# Mutating a minibinder against a cyanobacterial DHNA-CoA hydrolase

The target was 1,4-dihydroxy-2-naphthoyl-CoA (DHNA-CoA) hydrolase from Cyanobacteriota. Its binding site comprised a beta strand, the flanking loops and a neighboring helix.

Target sequence: MGFRYERTVRLADTDAAGVVYFARVLSMCHEAYEASLEAAGVPLASWIREGTIALPIVHAHADFYRPLSCGDQLAIALAPQPLGDSEFAVAYELTGQEPTGPKLAEATTRHACIQPQQRQRIPLPVALWQWLQAA

Starting binder, 80 residues: GDRAVEFSVDIDRDINTNTQTIRFKTPDGVLILELTLNLDELAELDVTVTFEDDRYIVRALIRYKDGTREFVESTITVDN

Predicted structure:
Amino acid sequence: MGFRYERTVRLADTDAAGVVYFARVLSMCHEAYEASLEAAGVPLASWIREGTIALPIVHAHADFYRPLSCGDQLAIALAPQPLGDSEFAVAYELTGQEPTGPKLAEATTRHACIQPQQRQRIPLPVALWQWLQAA
Amino acid sequence: GDRAVEFSVDIDRDINTNTQTIRFKTPDGVLILELTLNLDELAELDVTVTFEDDRYIVRALIRYKDGTREFVESTITVDN
């Protein structure tokens, strides 16, 4: 995995019992994905604001092995890969601070590159190809 | 704590209808609960997955933007 994102599980990430919902795990993965794009200079927010490019998730899969609790220190490692001219995937591994510790969760997302007004698939822009190759 | 609850989730989104299908499965791939949600109408989704007495229990509370709520529950007993 090339890019590593670290965060603490916050109370706002948890339910009343202090346990992280599965949807929150996918949101944490999405945080890591956005941080990776930002680090690579991909102007995602500008594309969305201008209505030129959108990268919706069209499929996600997640395996949950161990609970996440408020105060846990997480590391999220991600590996993007191309799936074709207009799609890419991102694989995620969630662990605690110990690099040899058990996996807490794994996830995969598949993203389509579209022109959002016409809702048509379009080729991945060069900036995304550069990010995909920086694995 | 203590006992981890292992499970899998698959999510598919139809861009044209802006609907999302969520499938909660056992680690062996057995479907426990499937939800199809219109994201234009959805305000919040709260889901719990528990495992007790050889049963997976998925409970979902769905809150819509118009203020209505829906509760869905599904249980699968595993062998052994």

All structures and binding outcomes here were predicted by computer, not measured.

The binder's first strand paired with the target's, with backbone hydrogen bonds running from Phe7, Val9, Ile11 and Arg13 to target Phe64, Ala62, Ala60 and Val58, respectively. A script chose mutations to make on the best design so far, called the reference. Residues below belong to the binder unless marked as the target's.

## V9I, D10E and R13N

Val9 rested against target Phe22 and Phe64, Asp10 hydrogen-bonded to target His61, and Arg13 contributed only backbone pairing. Predicted affinity was similar to the reference's.

Ile9 added contact with target Leu26, Glu10 traded its hydrogen bond for packing against target His59, and Asn13 bonded to the backbone of target Ile57. Gains and losses may have canceled.

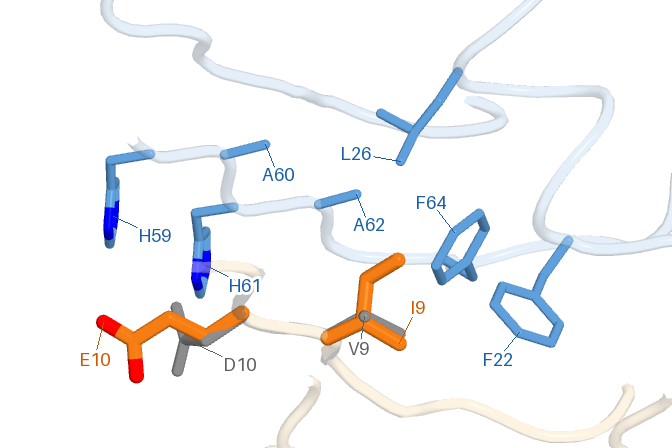
V9I and D10E near target Phe22, Leu26, His59 and His61, with old side chains gray, new ones orange and target residues blue. Here and below, any dashes link polar atoms that lie close in one sampled model; a bond that most other predictions lack is treated as absent in the text.

## F7N, D12E and R13M

Phe7 lay against target Phe22 and Phe64, Asp12 hydrogen-bonded to target His59, and Arg13 paired with target Val58. The computed outcome was a wash.

Asn7 kept target Phe64 but lost target Phe22, Glu12 lost its hydrogen bond, and Met13 leaned on target Val58. Preserved backbone pairing may have cushioned the changes.

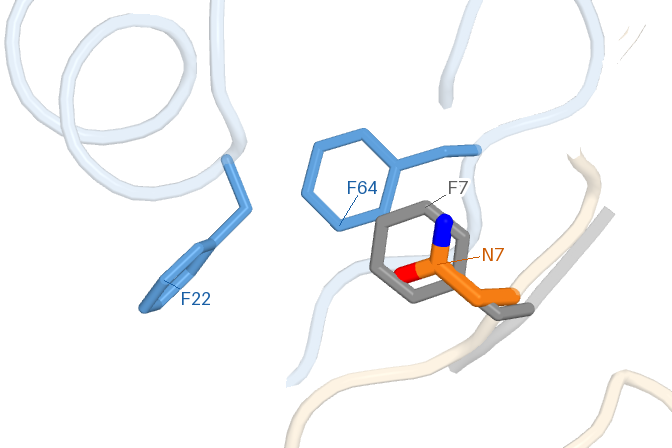
F7N beside target Phe22 and Phe64.

## A4G and I76V

Ala4, in a loop, touched target Arg66, while Ile76 had no lasting target contact. With these mutations, the binder was predicted to bind as before.

Gly4 only grazed target Pro67 and Val76 stayed off the interface, suggesting that the alanine's contact was worth little.

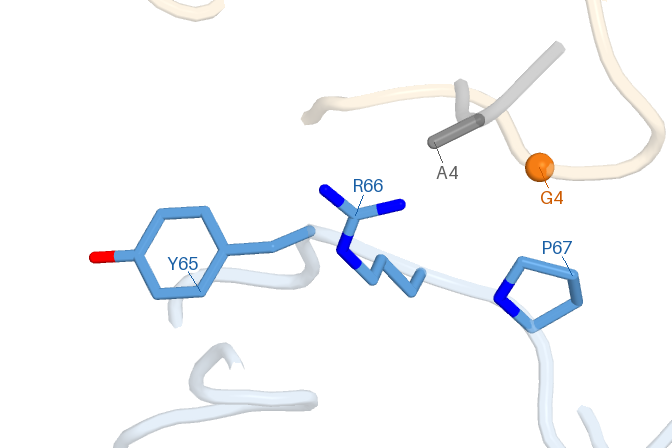
A4G near target Tyr65, Arg66 and Pro67.

## F7V and I15Q

Phe7 met target Phe22 and Phe64 at one end of the paired strand, and Ile15 met target Pro56, Val58 and Arg119 at the other. The complex was predicted to form far less readily.

The binder could not be placed reliably, leaving no contacts to interpret. Weakening hydrophobic packing at both ends is one possible cause.

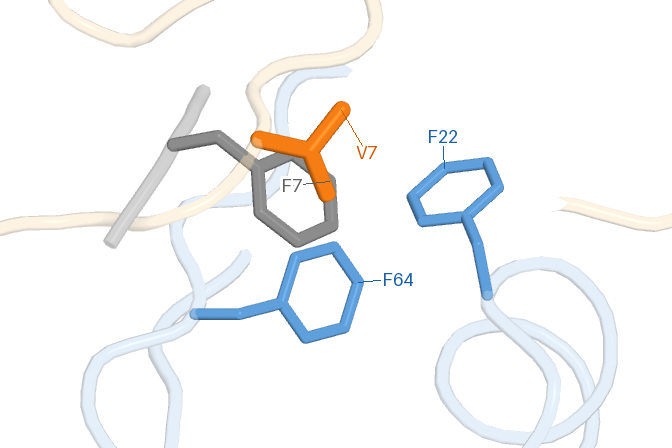
F7V with target Phe22 and Phe64.

## F7Y, R13Y and E73R

This variant altered the ring facing target Phe22 and Phe64, the arginine paired with target Val58, and the noncontacting Glu73. The prediction was steady binding.

Tyr7 kept the phenylalanine's contacts, Tyr13 spread across target Pro56, Ile57 and Val58, and Arg73 stayed clear. The extra packing brought no evident benefit.

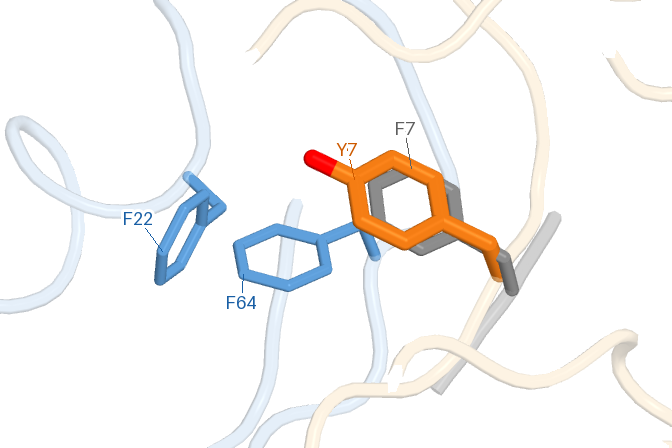
F7Y beside target Phe22 and Phe64.

## F7Y and F51R

Phe7, against target Phe22 and Phe64, now changed alongside Phe51, a fourth-strand residue off the interface. Predicted affinity was higher, and this variant became the reference.

Tyr7 reproduced the old contacts and Arg51 made no stable ones, so contacts don't explain the gain. F7Y had just appeared in a neutral variant, which hints at F51R without isolating it.

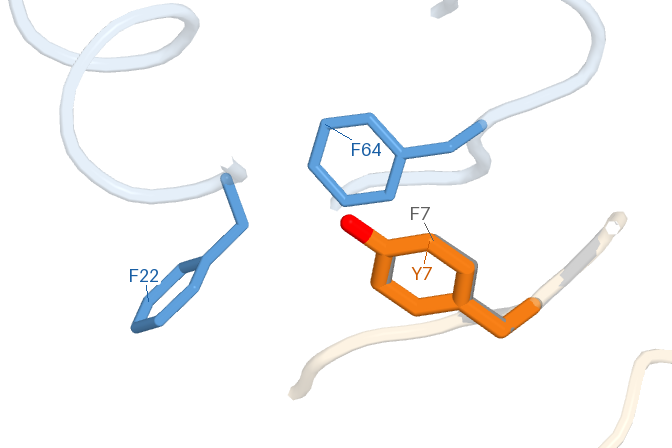
F7Y with target Phe22 and Phe64.

## D2R, T21I and R63T

Asp2 in the opening loop, Thr21 in the second strand and Arg63 in the fifth all lacked persistent target contacts. Against the reference, the modeled result was a wash.

Only Arg2 reached the target, at Ala17. A contact from a presumably mobile chain end may add little.

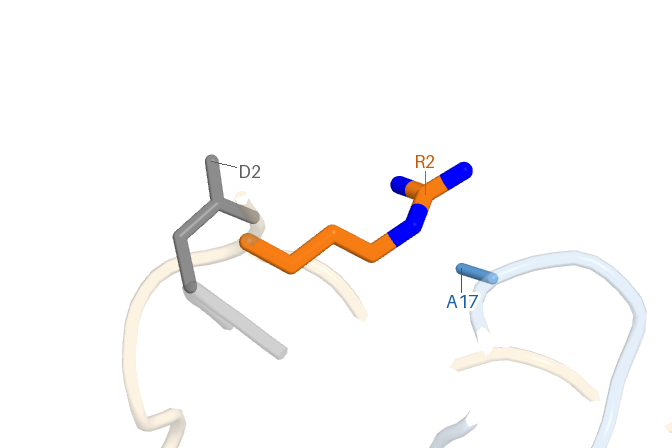
D2R near target Ala17.

## E6P, K25L and D46Y

Glu6 lay against target Tyr65, Lys25 had no regular partner, and Asp46 skimmed target Tyr21. The mutated binder was predicted to bind more tightly, and all three mutations were carried forward.

The new contacts were too faint to explain this: Pro6 brushed target Phe64 and Tyr65, Leu25 target His61, and Tyr46 target Tyr21. Proline might have stiffened the loop entering the first strand, but its effect was not isolated.

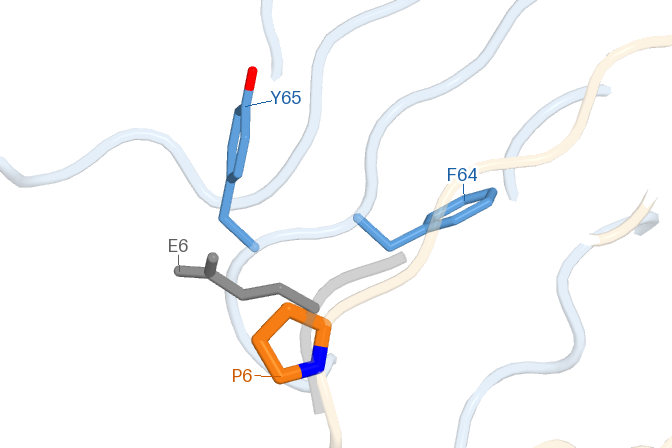
E6P beside target Phe64 and Tyr65.

## Y7A, D12M and L45N

Tyr7 contacted target Phe22 and Phe64, while Asp12 lightly touched target Val58 and His59, and Leu45 grazed target Tyr21. The complex was expected to form less readily.

Ala7 retained only backbone pairing, Asn45 lost touch, and Ala4 left target Pro67, its partner in this reference. Met12 settled against target His59, apparently too little to offset losses that included the ring.

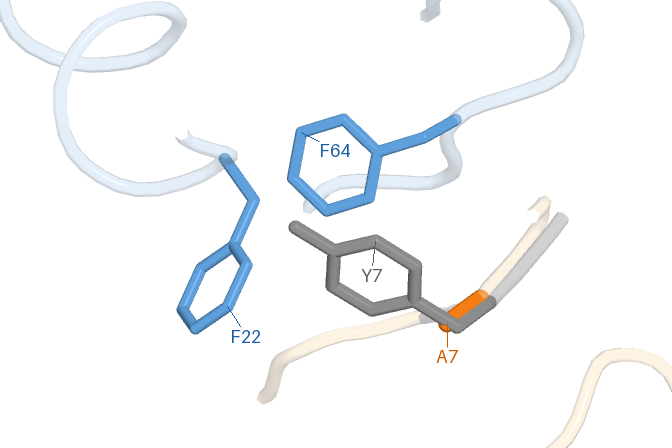
Y7A beside target Phe22 and Phe64.

## R3N and R13F

Arg3 had no lasting contact, and Arg13 still offered only its backbone to target Val58. The prediction was tighter binding, making this the new reference.

Phe13 kept the pairing and lay across target Ile57, Val58 and His59, while Asn3 stayed free. A flat ring suits those aliphatic and imidazole surfaces, so Phe13 is the likelier contributor, though the mutations were not separated.

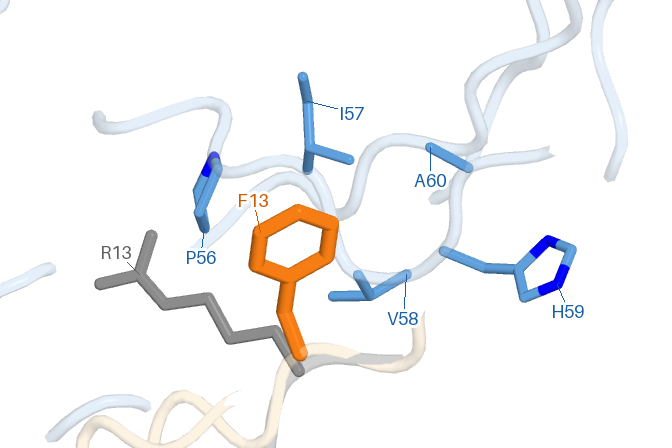
R13F along target Pro56 to Ala60.

## V9Q and I22F

Val9 and the second strand's Ile22 both pressed against target Phe22, with Val9 also reaching target Phe64. Predicted affinity was far lower.

Gln9 lost target Phe64, and the binder's new Phe22 made no stable target contact. Phe24 and Val47 also came away from target Phe22. A polar amide and a bulky ring together probably disrupted this hydrophobic cluster.

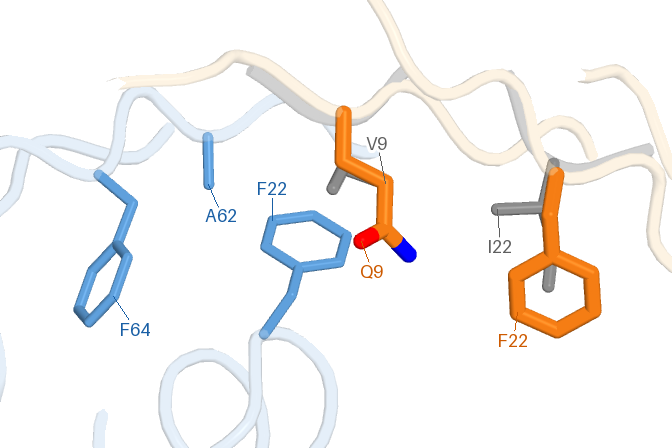
Binder mutations V9Q and I22F near target Phe22, Ala62 and Phe64.

## Y7S, D10N and I15L

In this reference, Tyr7 rested on target Phe64, Asp10 hydrogen-bonded to target His59 and His61, and Ile15 met target Pro56 and Arg119. The computed outcome was a loss.

Ser7 kept only backbone pairing. Asn10 preserved the hydrogen bonds but, like Phe13, stopped packing against target His59. Leu15 touched target Pro56 and Val58 without the backbone bond to target Arg119. Several small losses may have added up.

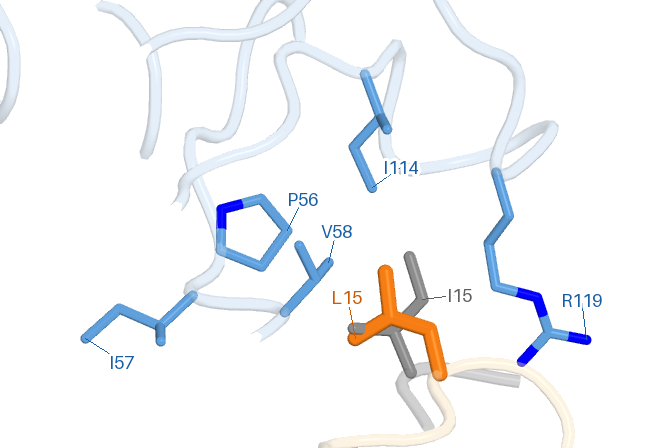
I15L among target Pro56, Val58, Ile114 and Arg119.

## F13L, L25F and L45F

Phe13 covered target Ile57 through His59, while Leu25 and Leu45 skimmed target His61 and Phe22, respectively. With these mutations, the binder was predicted to bind much more loosely.

Leu13 reached only target Val58, Phe25 made no steady contact, and Asp10 lost its bond to target His59. Phe45 gained packing against target Phe22, but the losses along the strand plausibly outweighed it.

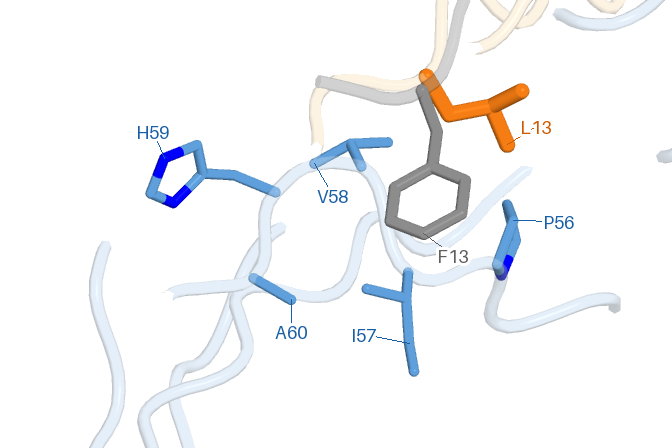
F13L along target Pro56 to Ala60.

## Y7I and I11V

Tyr7 sat against target Phe64, and Ile11 paired with target Ala60. The modeled complex formed far less readily.

Val11 gained contacts with target Phe22 and His59, but Ile7 kept only backbone pairing, and Ala4, Phe13 and Val47 all lost some packing. Such scattered changes suggest that the binder sat differently along the site.

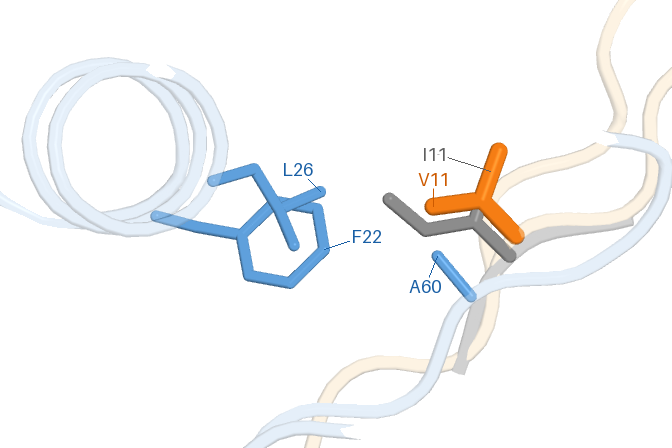
I11V near target Phe22, Leu26 and Ala60.

## P6T and Y7M

Pro6 brushed target Phe64 and Tyr65, and Tyr7 lay against target Phe64. The prediction was looser binding.

Thr6 hydrogen-bonded to the backbone of target Phe64, Met7 kept the tyrosine's contacts, and Val5 gained packing, although Ala4 left target Pro67. These contacts don't readily explain the drop; losing the proline's rigidity or the aromatic ring might.

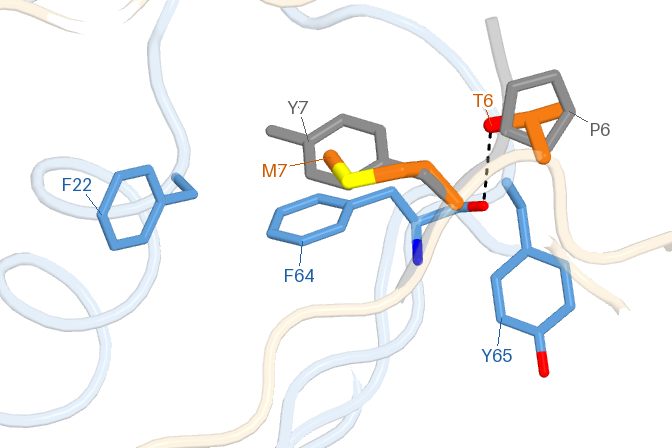
P6T and Y7M near target Phe22, Phe64 and Tyr65.

## D10E, N16L and L25P

Asp10 bridged target His59 and His61, while Asn16 and Leu25 grazed target Arg119 and His61, respectively. Predicted affinity was lower.

Leu16 engaged target Arg119, but the longer Glu10 lost the histidine hydrogen bonds and Phe13 slipped off target His59. Pro25 had no stable contact and, lacking a backbone NH, may have weakened the second strand. D10E had appeared in a neutral variant earlier, so it cannot simply take the blame.

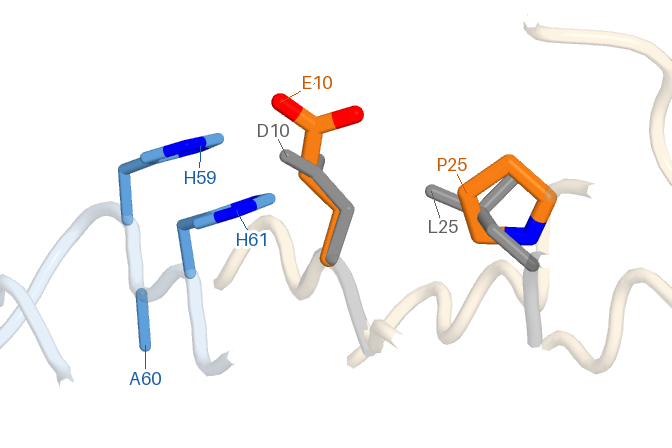
D10E and L25P with target His59, Ala60 and His61.

## D10K and L25Y

Asp10 was bonded to target His59 and His61, with Leu25 just reaching the latter. The computed outcome was a large loss.

Lys10 lay against target His61 without hydrogen bonding, Tyr25 had no lasting contact, and Phe13 lost target His59. Lysine reverses the charge and cannot accept hydrogen bonds, which probably suits these histidines poorly.

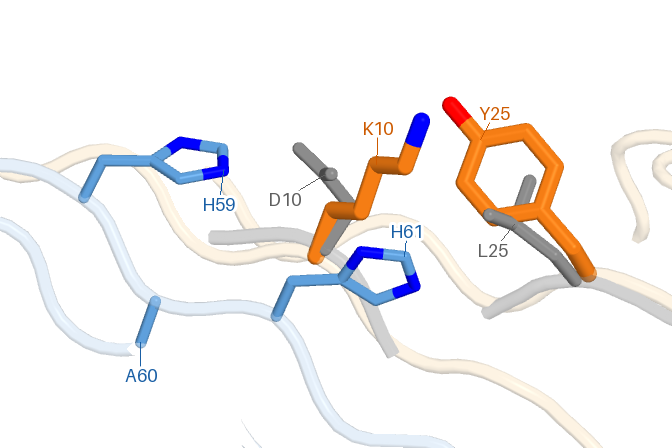
D10K and L25Y with target His59, Ala60 and His61.

## V9H and F13Y

Val9 nestled against target Phe22 and Phe64, and Phe13 spanned target Ile57 through His59. The resulting binder was predicted to hold the target far more loosely.

His9 reached target Leu26 but lost target Phe64. Tyr13 exchanged target His59 for target Pro56, which Ile15 vacated, and Asp10 lost its bond to target His59. Tyr13 had been tolerated in place of arginine, so the drop may combine a polar group in the hydrophobic cluster with losing phenylalanine's advantage.

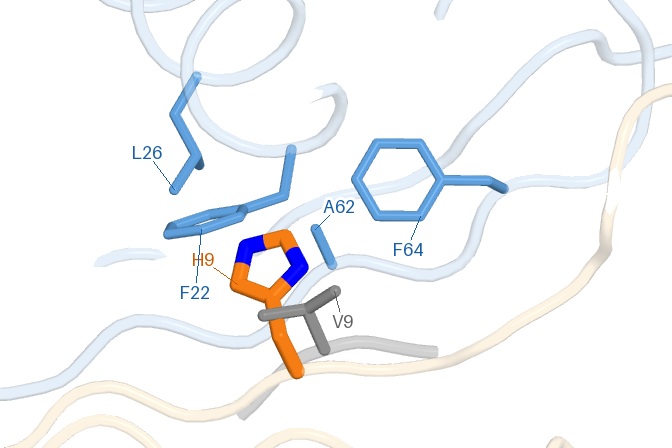
V9H among target Phe22, Leu26, Ala62 and Phe64.

## P6E, F13D and F24M

Pro6 skimmed target Phe64 and Tyr65, Phe13 covered target Ile57 through His59, and Phe24 touched target Phe22. The complex was predicted to form much less readily.

Glu6 engaged target Phe64 and Tyr65, and Met24 still reached target Phe22, but Asp13 retained only backbone pairing. Replacing a ring with a carboxylate beside largely nonpolar residues was plausibly the main cost.

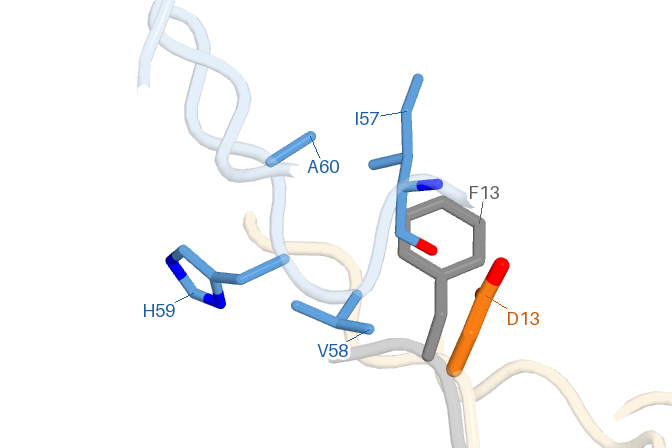
F13D along target Ile57 to Ala60.

## The best design and what this target wants

The best design came from the R3N and R13F variant and also carried E6P, F7Y, K25L, D46Y and F51R. Its predicted binding was far better than the starting binder's.

Final sequence: GDNAVPYSVDIDFDINTNTQTIRFLTPDGVLILELTLNLDELAELYVTVTREDDRYIVRALIRYKDGTREFVESTITVDN

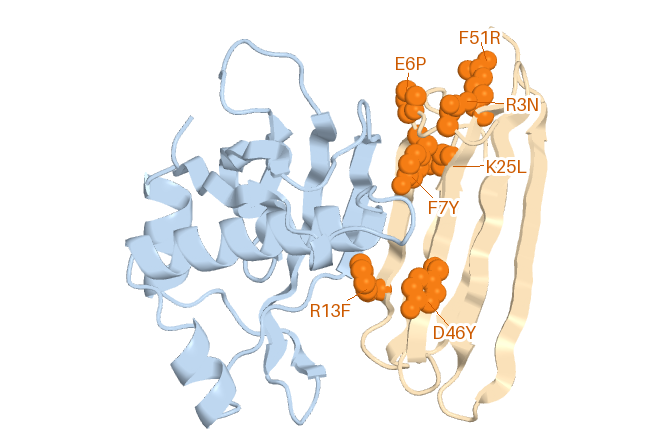
The final complex, with the target pale blue, the binder pale orange and side chains that differ from the start as orange spheres.

The predictions favor a binder strand whose positions 7, 9, 11 and 13 pair with the target's backbone from Phe64 to Val58. That pairing survived in many losing variants, so side chains appear to make the difference. Because mutations always came in groups, each preference is an inference.

At position 13, the predictions favor phenylalanine lying across target Ile57, Val58 and His59. At position 10 they favor aspartate, a short acceptor for target His59 and His61. Position 9 suits valine or isoleucine, in a hydrophobic cluster with Ile22, Phe24 and Val47 around target Phe22. Position 7 suits tyrosine or phenylalanine against target Phe64, although asparagine was tolerated once. The best design also kept Ile11, Ser8 bonded to target Asp63, and Ile15 beside target Pro56 and Arg119.

The predictions argue against polar residues at 9, lysine at 10, leucine or aspartate at 13, and beta-branched or very small residues at 7. They also give little reason to chase extra contacts at the edges, which often accompanied unchanged or weaker predicted binding.